Mutating a minibinder against a ricin B lectin domain protein

The target was a ricin B lectin domain-containing protein from Polymorphospora rubra: MRKVWKIAATMTLPAIAVLGLSTLTKTDSPNSSTPAPPATRSNSIVDTTAAGPFNIYNPVTGKCMDLVGAGAGRPGDPVIQYTCDNTEADNQRWYVDYRRGFSSFTIRNAKSGLCVDLPGTAAPANGTALIQRTCTPSPNDNQLFYFEDELLRNVKGDSCVAGADGNGATLGTYICLVADDHWWQLLW

The starting binder had 67 residues: MNVLILLDEEGNVLDIEPVKDDEELIEEYVKEYAKEYGVEPTKTIKDLDYDDPEYQSYLKQYNERYR

Folding the sequences together gives this model.
Amino acid sequence: MRKVWKIAATMTLPAIAVLGLSTLTKTDSPNSSTPAPPATRSNSIVDTTAAGPFNIYNPVTGKCMDLVGAGAGRPGDPVIQYTCDNTEADNQRWYVDYRRGFSSFTIRNAKSGLCVDLPGTAAPANGTALIQRTCTPSPNDNQLFYFEDELLRNVKGDSCVAGADGNGATLGTYICLVADDHWWQLLW
Amino acid sequence: MNVLILLDEEGNVLDIEPVKDDEELIEEYVKEYAKEYGVEPTKTIKDLDYDDPEYQSYLKQYNERYR
Repeated sequence: MRKVWKIAATMTLPAIAVLGLSTLTKTDSPNSSTPAPPATRSNSIVDTTAAGPFNIYNPVTGKCMDLVGAGAGRPGDPVIQYTCDNTEADNQRWYVDYRRGFSSFTIRNAKSGLCVDLPGTAAPANGTALIQRTCTPSPNDNQLFYFEDELLRNVKGDSCVAGADGNGATLGTYICLVADDHWWQLLW
Repeated sequence: MNVLILLDEEGNVLDIEPVKDDEELIEEYVKEYAKEYGVEPTKTIKDLDYDDPEYQSYLKQYNERYR
């Protein structure tokens, strides 16, 4: 059984083992089997600390966040869902780069080095597609996400990543509803 | 959730983000923000849920500034 990695501090039992995972910003445990880039000094605002890499798993669809094809793809390519692959060589592995002191993070693909992005500047239309794009250090970009319970919410877009229908379907965001396909978990 | 709200001298919302209870790191962020953008922000931290009308009001104000 794969362990769920939670970023939020609220854990159930045996919460201690899972809490170490969910409070990653405090524990700062970037000891992944894949070298993460150091916390960037190109972002003069706040240092970041990498966690992961993880599968980003939807327990309702049974699918994982993925990139089109088997490779790194290109900036602007859609972020999709696909049958989860437990190998670390796949393009379904993501770092969570949190800003220390914040609940929010960017989501960086381990193969491409690009970040999940919600195009636009504000509350986009329901179904707006997620893309990958050059990671930006600005708090004003739509690359900041956080978990609220198991909802993966975009900070500035005020929307939740929803599951889609089938392999290869592009993931998008919707107004955060009490809909069960909006749930995501970080798996090791 | 704890929410950081940064305001300018006119009360415009410069930033709104969920934060952890780590005041030292938040103060460092505010100082770097001031340096980067040439402003003197006022920091407020409130315990607001995402559906709280106050949170939504701040977020709307932020987004109108960046249209």

The site was mostly loops. The binder's second strand and the following loop lay along target residues Arg99 to Ser104, its first helix reached target Ile45, Val46 and Pro139, and its second helix met target Asn140, Lys156 and Asp158. All structures and binding changes here were computed, not measured in a laboratory. Each mutant was built from, and compared with, the best design so far, called the incumbent.

L25A shortened a leucine in the first helix that rested against target Arg100 and Gly101. The mutant was expected to be a much stronger binder and became the incumbent. Ala25 still touched Arg100, which gained salt bridges to binder Asp22 and Glu24. Removing bulk probably let the arginine reach these acids.

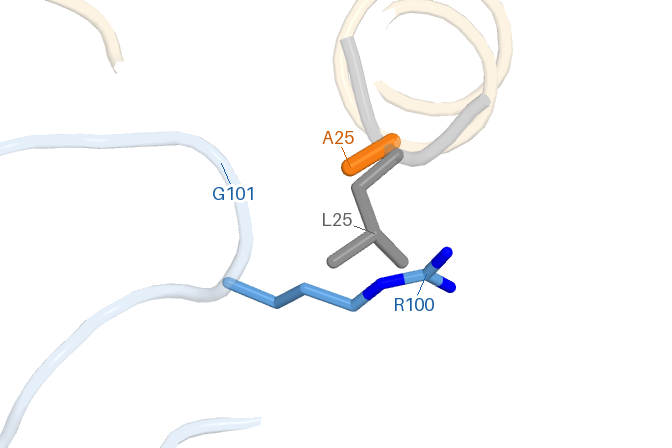
L25A beside target Arg100 and Gly101, with the old side chain gray, the new one orange and target residues blue. Only one of the repeated predictions is pictured each time, with dashes for its possible hydrogen bonds; the description keeps to bonds found in a majority of the models.

Y62H replaced a second-helix tyrosine that hydrogen-bonded to target Asn140 and Lys156 and packed against the lysine. This was predicted to be severely damaging. His62 kept the packing but neither bond, and binder Asp15 lost its salt bridge to Lys156. Histidine may have been too short to stand in for the tyrosine hydroxyl.

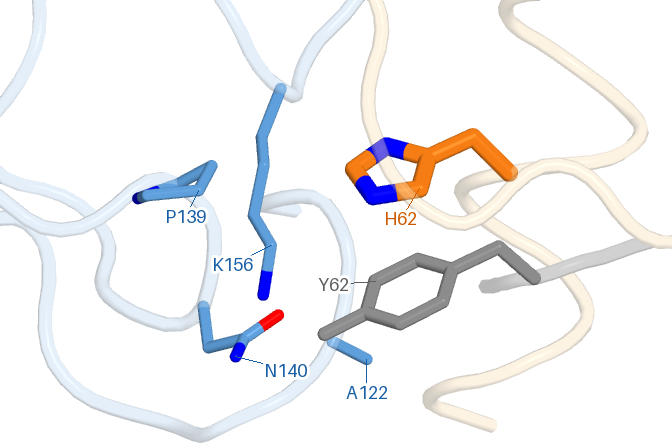
Y62H with target Pro139, Asn140 and Lys156.

E17D shortened an acid on the second strand that paired with target Arg99 and lay against Phe102. Predicted to be advantageous, it was carried forward. Asp17 kept both contacts and added a hydrogen bond to target Ser104, while the backbone of binder Val19 bonded to target Ser103. The shorter side chain may have seated the strand better.

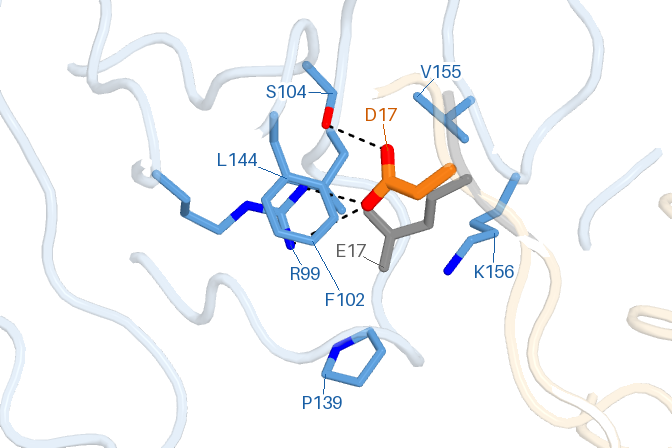
E17D with target Arg99, Phe102 and Ser104.

K20T changed a loop lysine that shared a backbone hydrogen bond with target Gly101 and leaned on Gly101 through Ser103. The mutant was expected to be a stronger binder and took over as incumbent. Thr20 gave up Ser103 but kept the backbone bond and added another to the Gly101 backbone, plausibly through its hydroxyl, pinning the target loop.

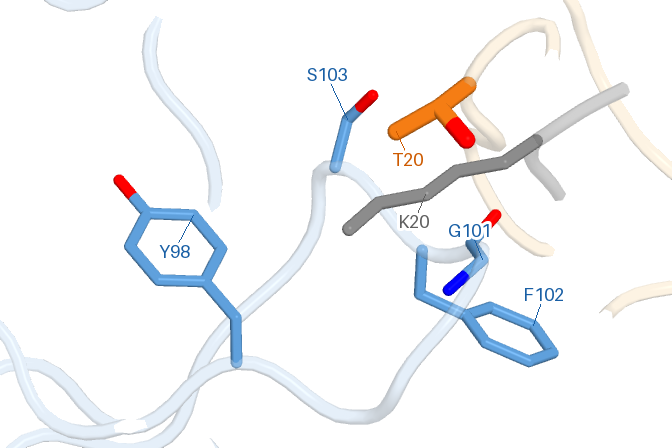
K20T with target Gly101, Phe102 and Ser103.

R67A trimmed the binder's C-terminal arginine, which only grazed target Thr121 and Ala122. The prediction was for a weaker binder. Ala67 still brushed Ala122, and such faint contacts did not explain the loss.

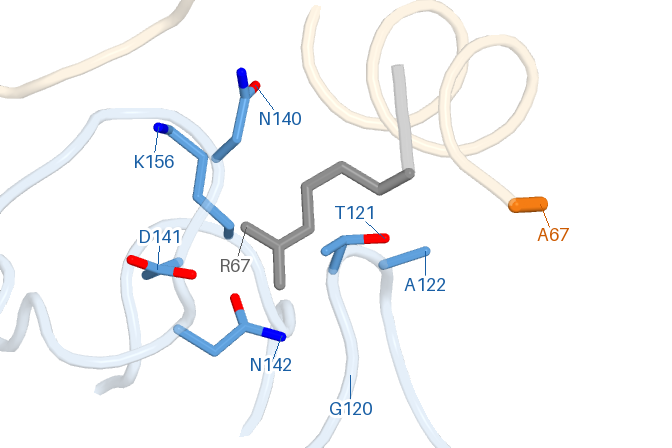
R67A near target Thr121 and Ala122.

P18S replaced a second-strand proline that bonded backbone to backbone with target Ser103 and nestled against Tyr146 and Val155. It was predicted to be highly damaging. Ser18 preserved the bond but lost both packing partners, suggesting that this spot needed the proline's nonpolar ring, and perhaps its rigidity.

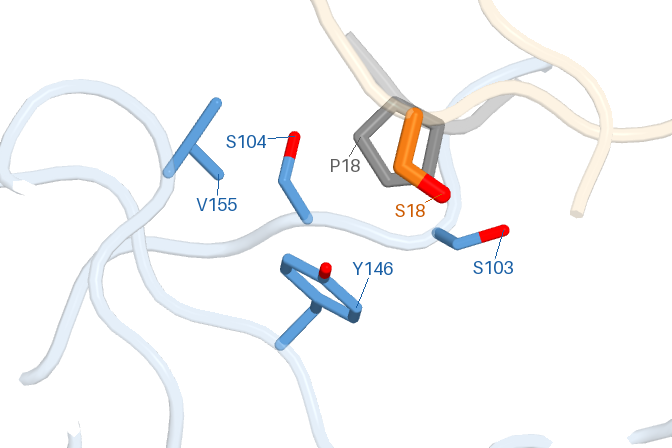
P18S with target Ser103, Tyr146 and Val155.

Y33F+R67K removed the hydroxyl from a first-helix tyrosine lying against target Pro139 and exchanged the lightly engaged terminal arginine for lysine. A far weaker binder was expected. Neither new residue held a steady contact, and binder Asp15 and Ile16 both let go of target Lys156. The two mutations' effects could not be separated.

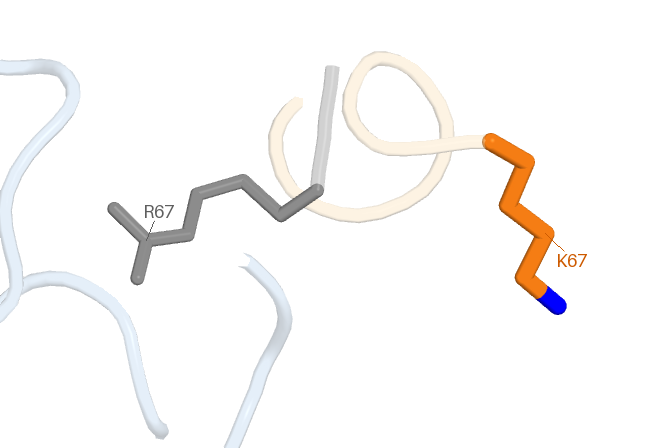
R67K, with the old binder laid onto the new pose and no target residue close enough to draw.

D21Q+R67D neutralized a loop aspartate that skimmed target Thr12 and reversed the charge of the terminal arginine near target Thr121 and Ala122. Together they were predicted to be very damaging. Gln21 had no lasting partner, Asp67 grazed Ala122, and binder Tyr62 lost its bond to target Asn140. That loss may have mattered, but neither mutation could be singled out.

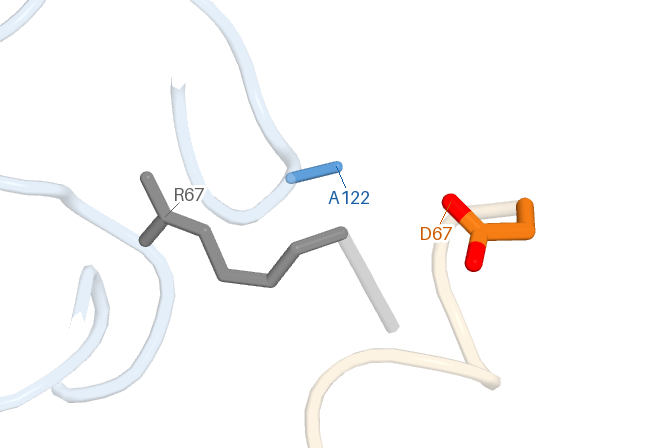
R67D near target Ala122, with the old binder laid onto the new pose.

Y29L replaced a first-helix tyrosine packed against target Ile45 and Phe102. This mutant was expected to be a much weaker binder. Leu29 kept Phe102 but traded Ile45 for target Val46 and Arg99, while binder Thr20 slipped off Phe102 and binder Tyr62 lost its bond to target Asn140. The broad aromatic ring probably fitted this hydrophobic patch better.

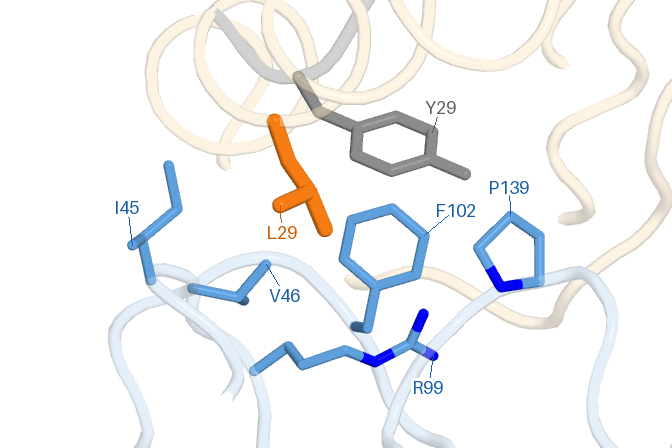
Y29L among target Ile45, Val46, Arg99 and Phe102.

E28F put an aromatic ring in place of a first-helix glutamate that formed a salt bridge with target Arg100. The mutation was predicted to be damaging. Phe28 scarcely reached target Ile45, so a charge pair had apparently been surrendered for almost no packing.

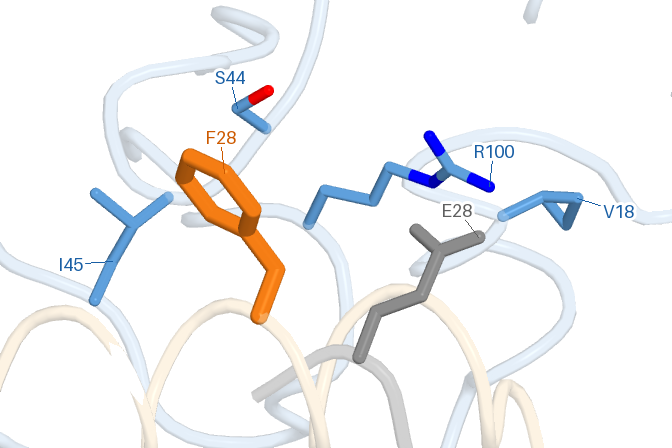
E28F with target Ile45 and Arg100.

D17A removed the carboxylate from the binder residue engaging target Arg99, Phe102 and Ser104. A much weaker binder was predicted. Ala17 retained only Phe102, and the binder shifted, with its Glu32 taking over Arg99. Losing both polar contacts probably unmoored the strand.

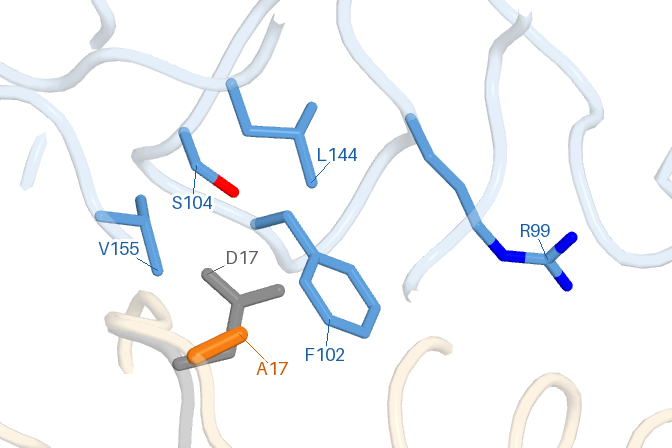
D17A with target Arg99, Phe102 and Ser104.

D17S put a small hydroxyl side chain at that same three-way contact. It was predicted to be damaging, though less so than alanine. Ser17 held target Phe102 and Ser104 but lacked the salt bridge, and the binder again moved. The surviving hydrogen bond may have softened the loss.

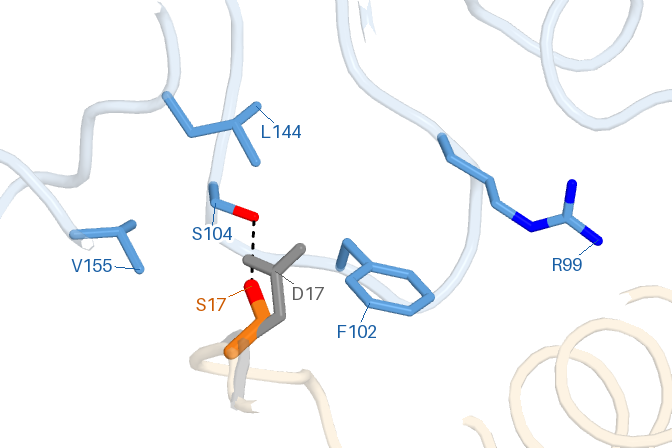
D17S with target Arg99, Phe102 and Ser104.

D17N kept the aspartate's shape but removed the charge facing target Arg99. The mutant was expected to be a weaker binder. Like serine, Asn17 kept target Phe102 and Ser104 in a shifted pose without the salt bridge. The three neutral replacements together suggested that the negative charge itself mattered.

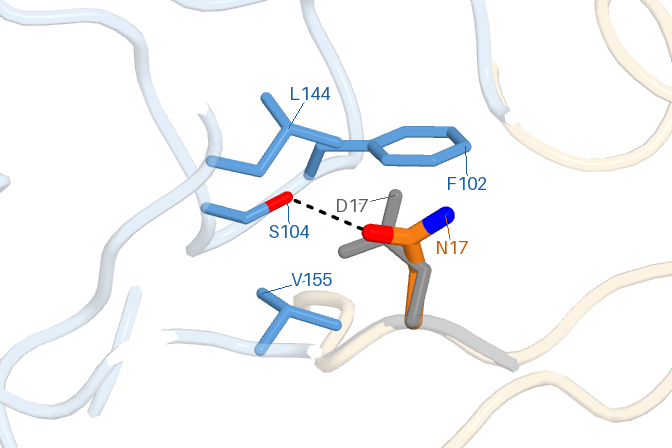
D17N with target Phe102 and Ser104, the old binder laid onto the new pose.

Y37F took the hydroxyl off a first-helix tyrosine resting on target Pro139. This was predicted to be damaging. Phe37 packed in the same place, and the contacts offered no explanation.

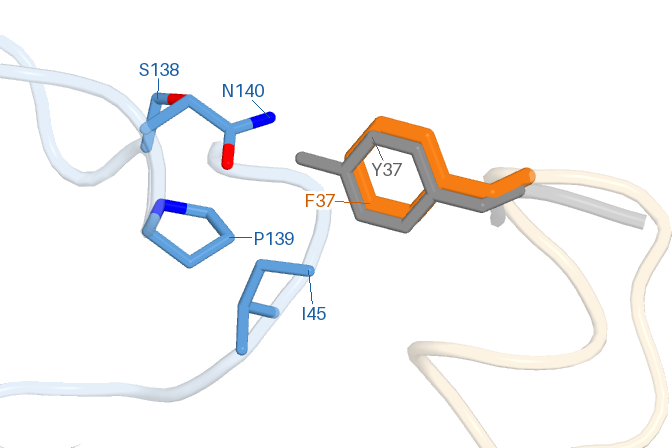
Y37F beside target Pro139.

D17E+R67A lengthened the acid contacting target Arg99, Phe102 and Ser104 and trimmed the arginine grazing target Thr121 and Ala122. The pair was predicted to be advantageous and became the incumbent. Glu17 kept all three contacts, while Ala67 remained peripheral. The binder shifted, bringing its Pro18 against target Ser103 and Ser104 and its Ile26 against target Gly101, while its Asp15 and Ile16 left target Lys156. R67A alone had been unfavorable, so glutamate apparently helped alongside Ala67, although aspartate had been preferred earlier. The better acid length seemed to depend on the rest of the binder.

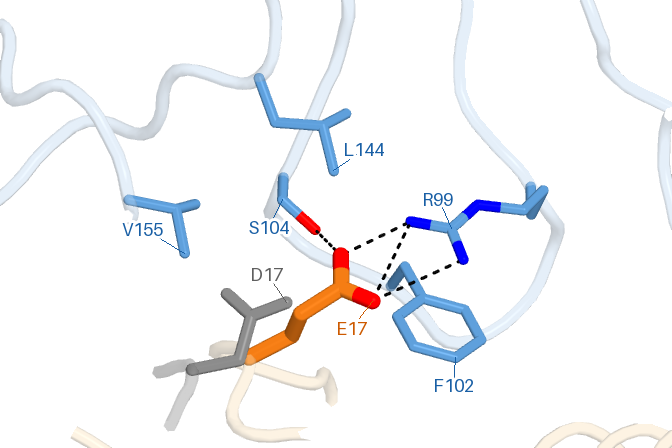
D17E with target Arg99, Phe102 and Ser104.

That mutant was the best overall, with a confidently modelled interface, and was expected to be a far stronger binder than the start. Position 17 had returned to glutamate, leaving K20T+L25A+R67A as the net change: MNVLILLDEEGNVLDIEPVTDDEEAIEEYVKEYAKEYGVEPTKTIKDLDYDDPEYQSYLKQYNERYA

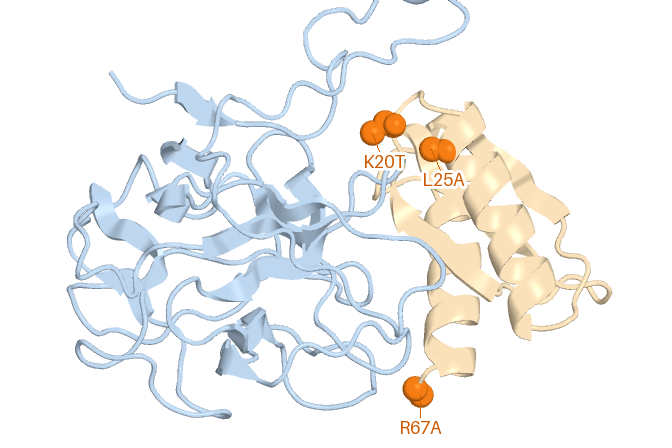
The final complex, target pale blue and binder pale orange, with side chains that differ from the start as orange spheres.

Overall, the predictions favored a binder that gripped the target's Arg99 to Ser104 loop. On the binder, that meant an acid at 17 for Arg99, threonine at 20 for the Gly101 backbone, and a small residue at 25, with acids at 22 and 28 for Arg100. They also favored proline at 18 against target Tyr146, and tyrosines at 29 against target Phe102, at 37 near target Ile45 and Pro139, and at 62 against target Lys156. They disfavored neutralizing positions 17 or 28, restoring leucine at 25, putting serine at 18, and replacing those tyrosines even with related side chains. Alanine at 67 was favored only in combination with Glu17.